User: The target is RuvC from Fokinia, a nuclease that resolves Holliday junctions, and the binder is a nanobody.

Target sequence: MTYHVIGIDPGLRTTGWAILVKDKQNRNIHHAASGIIQSTNYQDDAERLYHIFAQLKEVIKYFSIDFAAIENTYVNKNAKTSIRLAQTRTAAMLACREHDISIKEYQAKTIKKRISGNGNADKETIMQYICLHLDIKIEEISPKIVMDQSDAIAIALCCISEID

Starting nanobody: EVQLVESGGGLVQPGGSLRLSCTTSTSLFSLEAVGWYRQAPGKQRELVASITRSGYTNYADSMKGRFTISRDNARNTVFLEMNNLTTEDTAVYYCNAFRLDSGGDIELYWGQGTQVTVSS

The two are predicted to dock like this:
């Protein structure tokens, strides 16, 4: 039996998603798929949010997701930015709820600490730990995938590591 | 646009085996996943097995141990080996591809299907 976890990284211009799978018996964790959702060409917030929602629904359905992990990013410097990030996170949560899957939210510091033992680890360090946990080499991950999707992979890894 | 061509279906006796093939018009590395679905008369289409670009394989619980999905990247072909077939495996089998375009939008492609009939 396996657990399928989606990690979701809500963003202003792009939303990252990544799917990890954990085998219940041997506890091995594998990367199944990952991608981004671009939302830069929408002038209407409702259309933008619906696009994110609709795309995440399709991913969750296609890969038969059991659990979702979403980053809860705190931004205090700009109220408009904070509202837009919250809207994006809400669209992701709604997509998860339509499939009646369990949702866990994590702060960036918690994700970093769980993956690396250091809540302030830099991105290069987090990527090294991701490769260690997934038993893959950094060279085997496309530089393009690493840059756009690594945060979503980290979010999923933080969650799936807790699942027995 | 991605084109998917299934082959290998046919008539087989209970307990028999078949190997289905799905040849894609593009590199398998450009597809996030390729999978096999089936639809029996009067039933909903259901997942049988899938393989992702990274090589992760997923099976519906009822198929585990009897069916094996594999691929030949050089020939852009995904295979479904079906063993110990029963009459309940009678269905049209469809190849499916999950692709992400350059903007990350999801594109789903379906083949026309190949009939598998398990009958004595």
């Amino acid at each position: 039996m396996t657990y399928h976890v989606i990690g979701i990284d809500p963003g202003l211009r792009t939303t990252g998603w990544a799917i990890l799978v954990k085998d219940k018996q041997n506890r091995n964790i594998h990367h199944a798929a990952s991608g981004i959702i671009q939302s830069t060409n929408y002038q209407d917030d409702a259309e933008r949010l619906y696009h994110i929602f609709a795309q995440l629904k399709e991913v969750i359905k296609y890969f038969s997701i059991d659990f979702a992990a979403i980053e809860n990013t705190y931004v205090n410097k700009n109220a408009k930015t904070s509202i837009r990030l919250a809207q994006t996170r809400t669209a992701a949560m709604l997509a998860c709820r339509e499939h009646d899957i369990s949702i866990k939210e994590y702060q960036a510091k918690t994700i970093k600490k769980r993956i690396s033992g250091n809540g302030n680890a830099d991105k290069e360090t987090i990527m090294q730990y991701i490769c260690l946990h997934l038993d893959i080499k950094i060279e085997e991950i496309s530089p393009k995938i690493v840059m756009d999707q690594s945060d979503a992979i980290a979010i999923a890894l933080c969650c799936i590591s807790e699942i027995d | 646009e991605v084109q998917l061509v299934e082959s290998g279906g046919g008539l087989v006796q209970p307990g028999g085996s078949l190997r289905l093939s799905c040849t894609t018009s593009t590199s398998l590395f450009s597809l996030e996943a390729v999978g096999w679905y089936r639809q029996a008369p009067g039933k909903q289409r259901e997942l049988v097995a899938s393989i992702t670009r990274s090589g992760y394989t997923n099976y519906a619980d009822s198929m585990k141990g009897r069916f094996t999905i594999s691929r030949d990247n050089a020939r852009n072909t995904v295979f479904l080996e079906m063993n110990n077939l029963t009459t309940e495996d009678t269905a049209v089998y469809y190849c499916n591809a999950f692709r992400l375009d350059s903007g990350g939008d999801i594109e789903l492609y379906w083949g026309q299907g190949t009939q598998v009939t398990v009958s004595s």

What is the site like?

Reply: It spans target strands bearing His4, Trp17 and His30 to Gln38, and a helix running from His51 to Phe63. Numbering is sequential along each chain, not an antibody scheme. All structures and binding effects here are computed, not measured.

User: What happens with leucine in place of the nanobody's Tyr56 and methionine in place of Ile106?

Reply: The calculation strongly disfavors the pair. In the template, the best design so far, Tyr56 of CDR2 hydrogen-bonds to target His4 and rests on Val21 and Ala32, while Ile106 of CDR3 lies against target Gln55 and Glu58. The variant has no reliable pose, so neither replacement can be singled out.

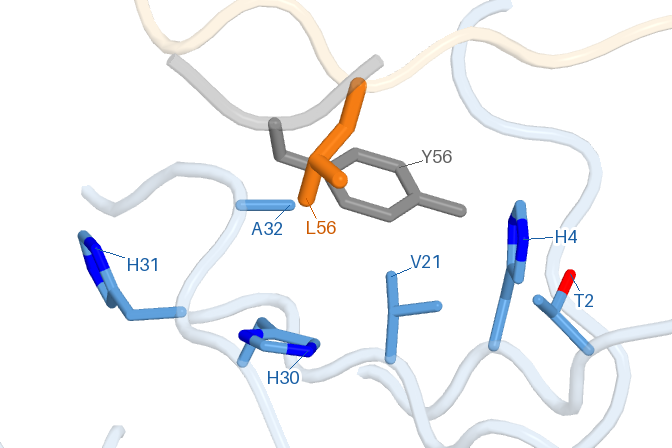
Leucine in place of Tyr56 near target His4, Val21 and Ala32, with the old side chain gray, the new orange and target residues blue. Each close-up shows one of several predicted models, with close polar atoms joined by dashes; only those that persist from model to model count as bonds in the text.

User: And tyrosine in place of Glu32, with aspartate in place of Gly103?

Reply: They are predicted to impair binding greatly. Glu32 of CDR1 only grazes target Ser34, and Gly103 of CDR3 brushes target Ile36 and Gln38. Such faint contacts do not explain why the pose becomes uncertain.

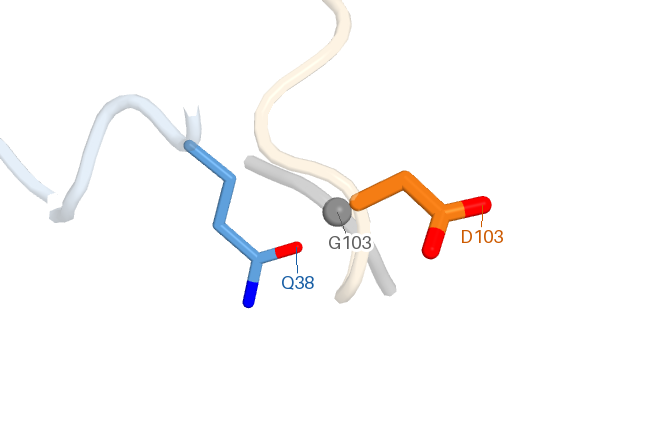
Aspartate in place of Gly103, overlaid on the template's pose beside target Gln38.

User: What about proline in place of both Ser54 and Asp105?

Reply: This is heavily disfavored by the calculation. Ser54 of CDR2 hydrogen-bonds to the backbone of target His31 and Ala32, and Asp105 of CDR3 to target His51. Proline offers neither polar side chain and constrains the loops, perhaps explaining why no dependable pose emerges.

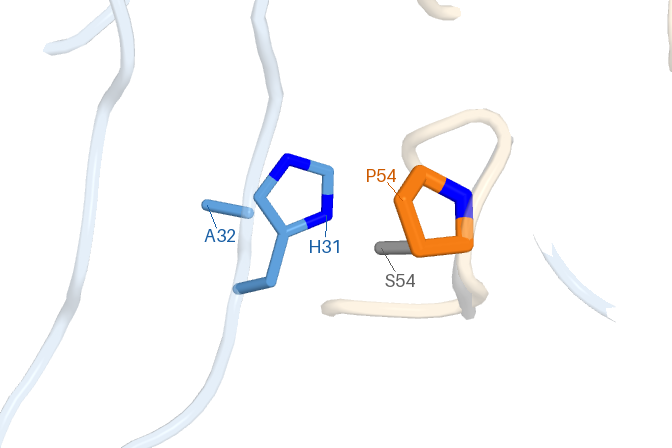
Proline in place of Ser54 near target His31 and Ala32.

User: Leucine in place of Gly103, plus phenylalanine in place of Leu108?

Reply: Predicted binding is greatly impaired. Gly103 has little contact, while Leu108 of CDR3 sits against target Tyr62. Either larger side chain might crowd the interface, but the modelled pose is too uncertain to tell.

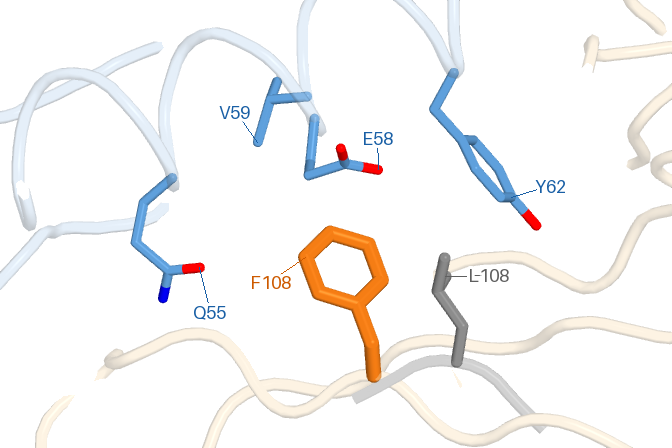
Phenylalanine in place of Leu108 near target Glu58, Val59 and Tyr62.

User: Glycine in place of Ser54, with histidine in place of Tyr56?

Reply: The calculation disfavors this variant. Neither new residue keeps a steady contact, so both positions lose their hold on the target strands. Farther away, the nanobody's Ile106 stops touching target Glu58.

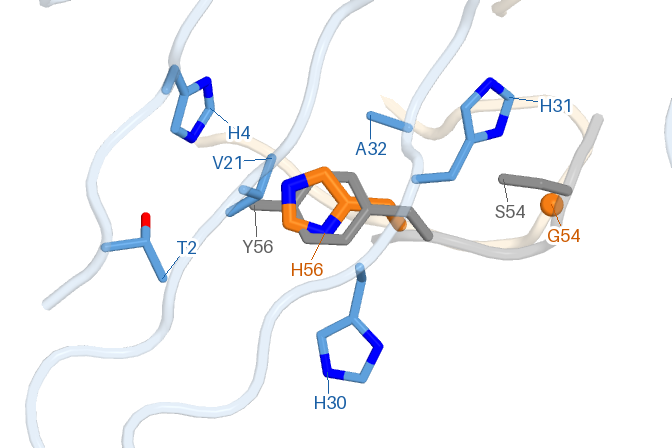
Histidine in place of Tyr56 and glycine in place of Ser54, with target His4, Val21, His31 and Ala32.

User: What does valine in place of Ser54 do alone?

Reply: It is predicted to impair binding severely. Serine's hydrogen bonds to the backbone of target His31 and Ala32 give way to a glancing touch. That exposed backbone probably needs a polar partner, and valine covers it without supplying one.

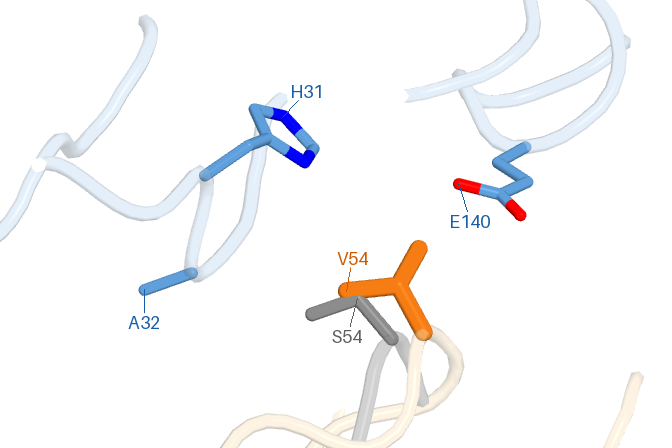
Valine in place of Ser54 near target His31, Ala32 and Glu140.

User: Aspartate in place of Phe98, together with leucine in place of Gly103?

Reply: The pair is strongly disfavored by the calculation. Phe98 of CDR3 nestles against target Tyr62 and Phe63, an aromatic patch likely ill suited to a charge. However, no trustworthy pose results, and the leucine at the lightly touching position 103 may contribute.

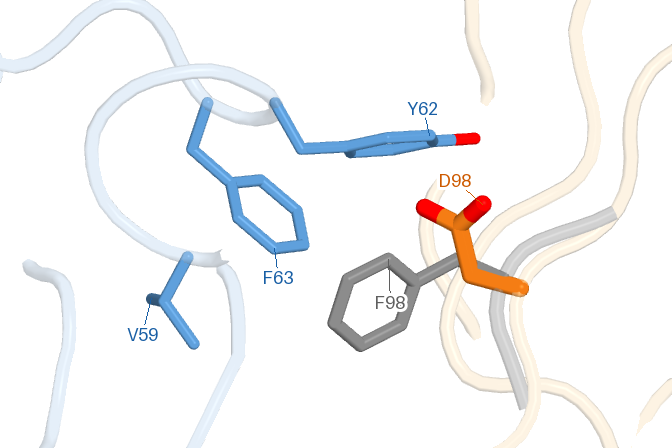
Aspartate in place of Phe98, overlaid on the template's pose with target Val59, Tyr62 and Phe63.

User: Threonine in place of Ser54 and arginine in place of Gly103?

Reply: This variant is favored by the calculation and becomes the template. Threonine keeps the bonds to the backbone of target His31 and Ala32. It is shaped like valine, which suggests the hydroxyl is what matters. Arginine lies against target Gln38, which glycine hardly reaches. The gain cannot be divided between them.

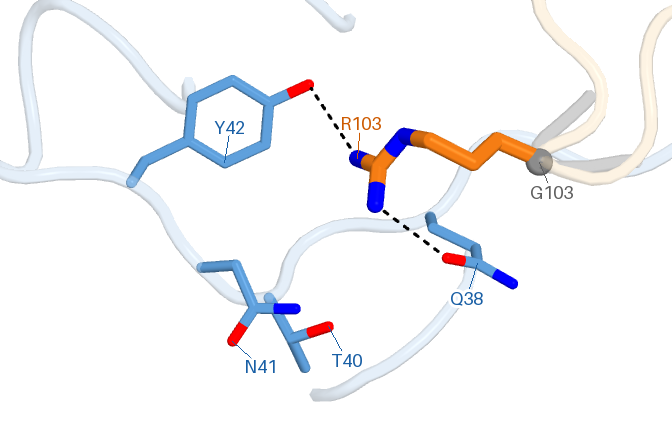
Arginine in place of Gly103 near target Gln38, Thr40 and Tyr42.

User: Tryptophan in place of Phe98, with glycine in place of Asp105?

Reply: A large impairment of binding is predicted, and the pose is unreliable. Tryptophan may be too bulky for phenylalanine's seat on target Tyr62 and Phe63, while glycine cannot reproduce aspartate's side-chain bond to target His51.

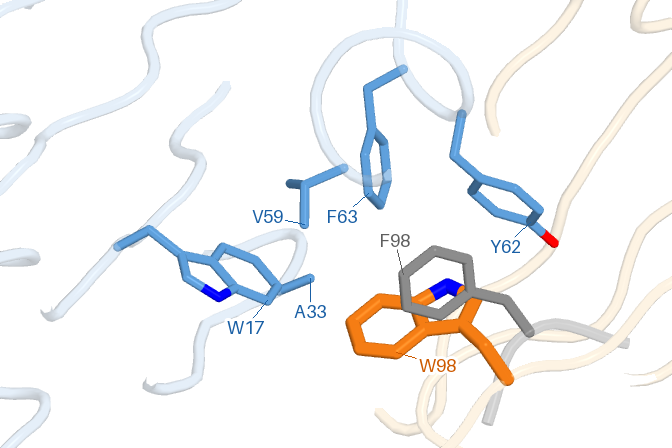
Tryptophan in place of Phe98 among target Trp17, Val59, Tyr62 and Phe63.

User: Just glutamate in place of Ile106?

Reply: The calculation strongly disfavors it. Isoleucine leans on target Gln55 and Glu58, and its backbone hydrogen-bonds to that glutamine. Glutamate yields no credible pose, plausibly because it puts a negative charge beside the target's own.

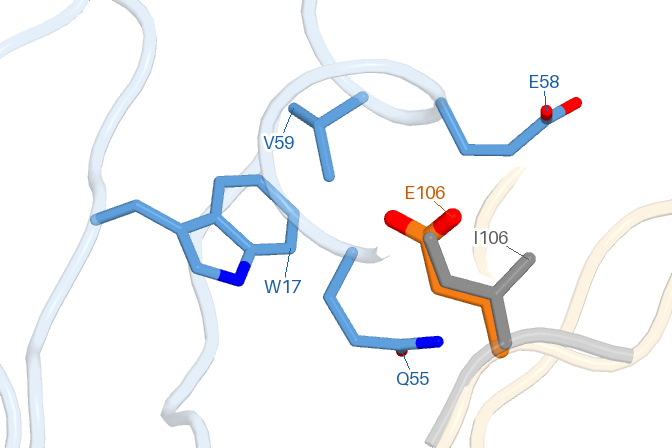
Glutamate in place of Ile106, overlaid on the template's pose near target Gln55, Glu58 and Val59.

User: Isoleucine in place of Thr54 and aspartate in place of Tyr56?

Reply: Together they are predicted to impair binding sharply. Isoleucine touches target Ala32 but loses threonine's backbone bonds. Aspartate still bonds to target His4, without tyrosine's packing on Val21 and Ala32. The nanobody shifts: its Thr52 leaves target Ala32 and its Ala33 leaves target Phe63. Its Tyr37 now meets target Lys61 and Tyr62, and its Leu47 that same lysine, evidently without compensating.

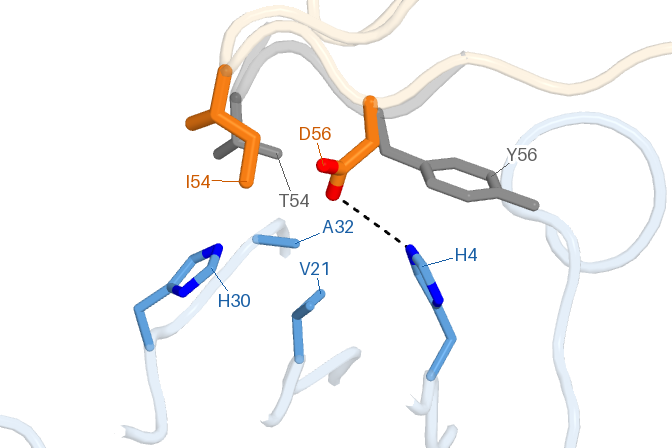
Aspartate in place of Tyr56 and isoleucine in place of Thr54, with the old binder overlaid on the new pose near target His4, Val21 and Ala32.

User: Tyrosine in place of Arg103, plus glycine in place of Asp105?

Reply: These are heavily disfavored by the calculation. They remove the side chains meeting target Gln38 and His51, and no convincing pose remains. Every variant lacking Asp105 fares badly, though each also carries another replacement.

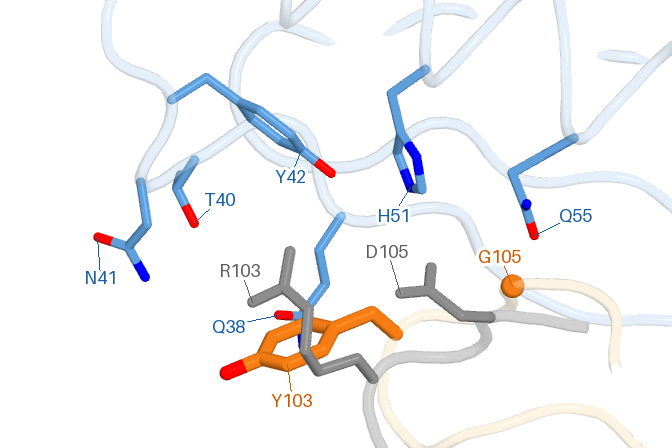
Tyrosine in place of Arg103 and glycine in place of Asp105, overlaid on the template's pose near target Gln38 and His51.

User: Tyrosine in place of Phe98, with phenylalanine in place of Ile106?

Reply: Binding is predicted to be much impaired. The old residues both press on the target helix, Phe98 at Tyr62 and Phe63, and Ile106 at Gln55 and Glu58. Enlarging them may overfill the space, though the uncertain pose leaves that open.

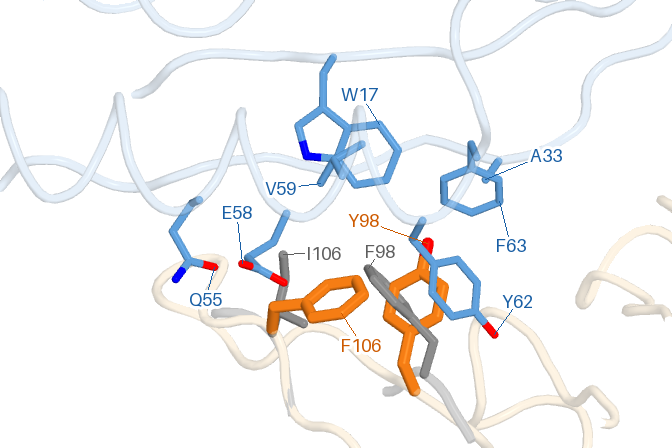
Phenylalanine in place of Ile106 and tyrosine in place of Phe98, near target Gln55, Glu58, Tyr62 and Phe63.

User: Valine in place of Ile106?

Reply: It is predicted to improve binding and joins the template. Valine keeps the backbone bond to target Gln55 and the packing on target Glu58. It no longer lies against the glutamine, but the nanobody's Asp105 now does. A smaller nonpolar side chain may let the loop settle better.

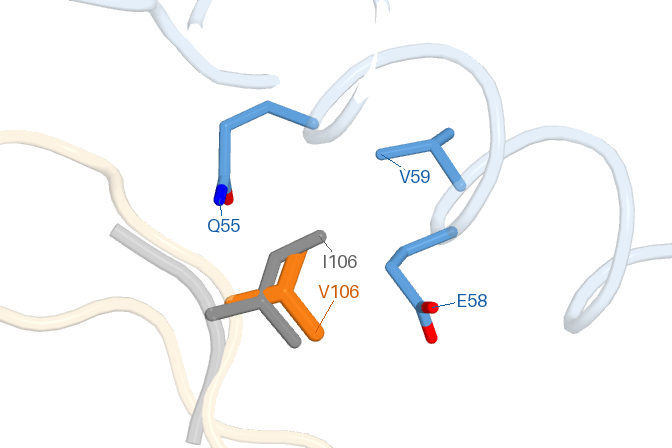
Valine in place of Ile106 beside target Gln55, Glu58 and Val59.

User: Glycine in place of Thr54 and phenylalanine in place of Tyr56?

Reply: The calculation disfavors this combination, which removes two hydroxyls. Glycine loses threonine's backbone bonds. Phenylalanine touches target Val21 and His30, but gives up Ala32 and the His4 bond. The nanobody's Thr52 and Arg103 also lose bonds to the target backbone, at Ala32 and Thr40 respectively.

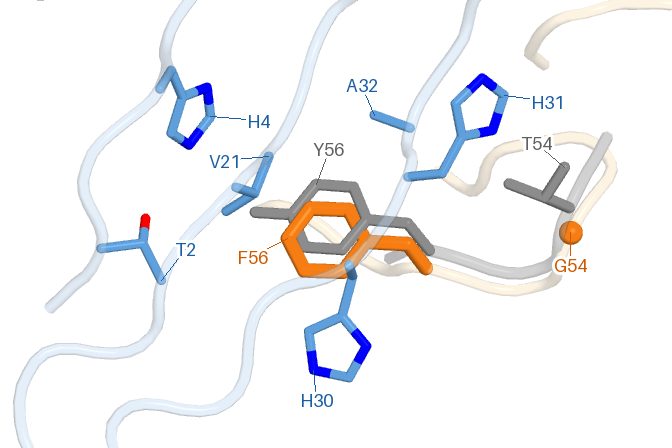
Phenylalanine in place of Tyr56 and glycine in place of Thr54, near target His4, Val21, His30 and Ala32.

User: Aspartate in place of Gly55, with glutamate in place of Asn58?

Reply: This CDR2 pair is favored by the calculation and is carried forward. Position 55 has no steady contact before or after. Asparagine only skims target His4, whereas the longer glutamate hydrogen-bonds to it. The nanobody's Tyr56 gives up its own bond there and gains packing on target His30. That rearrangement may explain the gain, but neither replacement is tested alone.

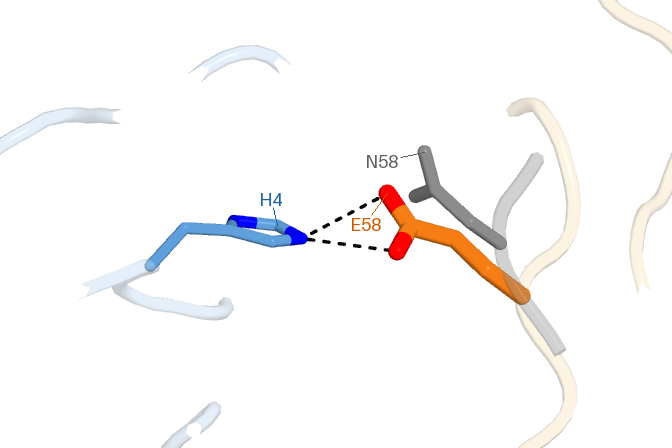
Glutamate in place of Asn58 beside target His4.

User: Which design is best overall?

Reply: That variant, which the calculation strongly favors over the start, with a confidently predicted interface. It carries Thr54, Asp55, Glu58, Arg103 and Val106.

Its sequence: EVQLVESGGGLVQPGGSLRLSCTTSTSLFSLEAVGWYRQAPGKQRELVASITRTDYTEYADSMKGRFTISRDNARNTVFLEMNNLTTEDTAVYYCNAFRLDSRGDVELYWGQGTQVTVSS

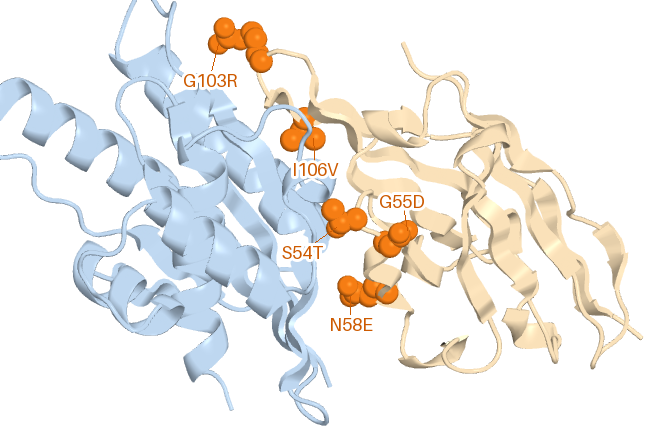
The final complex, with the target pale blue, the nanobody pale orange and side chains that differ from the start as orange spheres.

User: What does this target want from a binder?

Reply: Along the target strands, the predictions favor small hydroxyl side chains at nanobody positions 52 and 54 to bond with the backbone of target His31 and Ala32. They also favor Tyr56 covering target Val21, His30 and Ala32, glutamate at 58 reaching target His4, Leu100 on target Trp17, and arginine at 103 beside target Gln38.

On the helix, the favored design gathers its Ala33, Asn96, Phe98 and Leu108 around target Tyr62, pairs Asp105 with target His51, and sets a compact valine at 106 against target Glu58.

The clearest things to avoid, each disfavored alone, are valine at 54 and glutamate at 106. Paired replacements also caution, less conclusively, against changing Tyr56, Phe98 or Asp105, and against extra bulk at 106 or 108.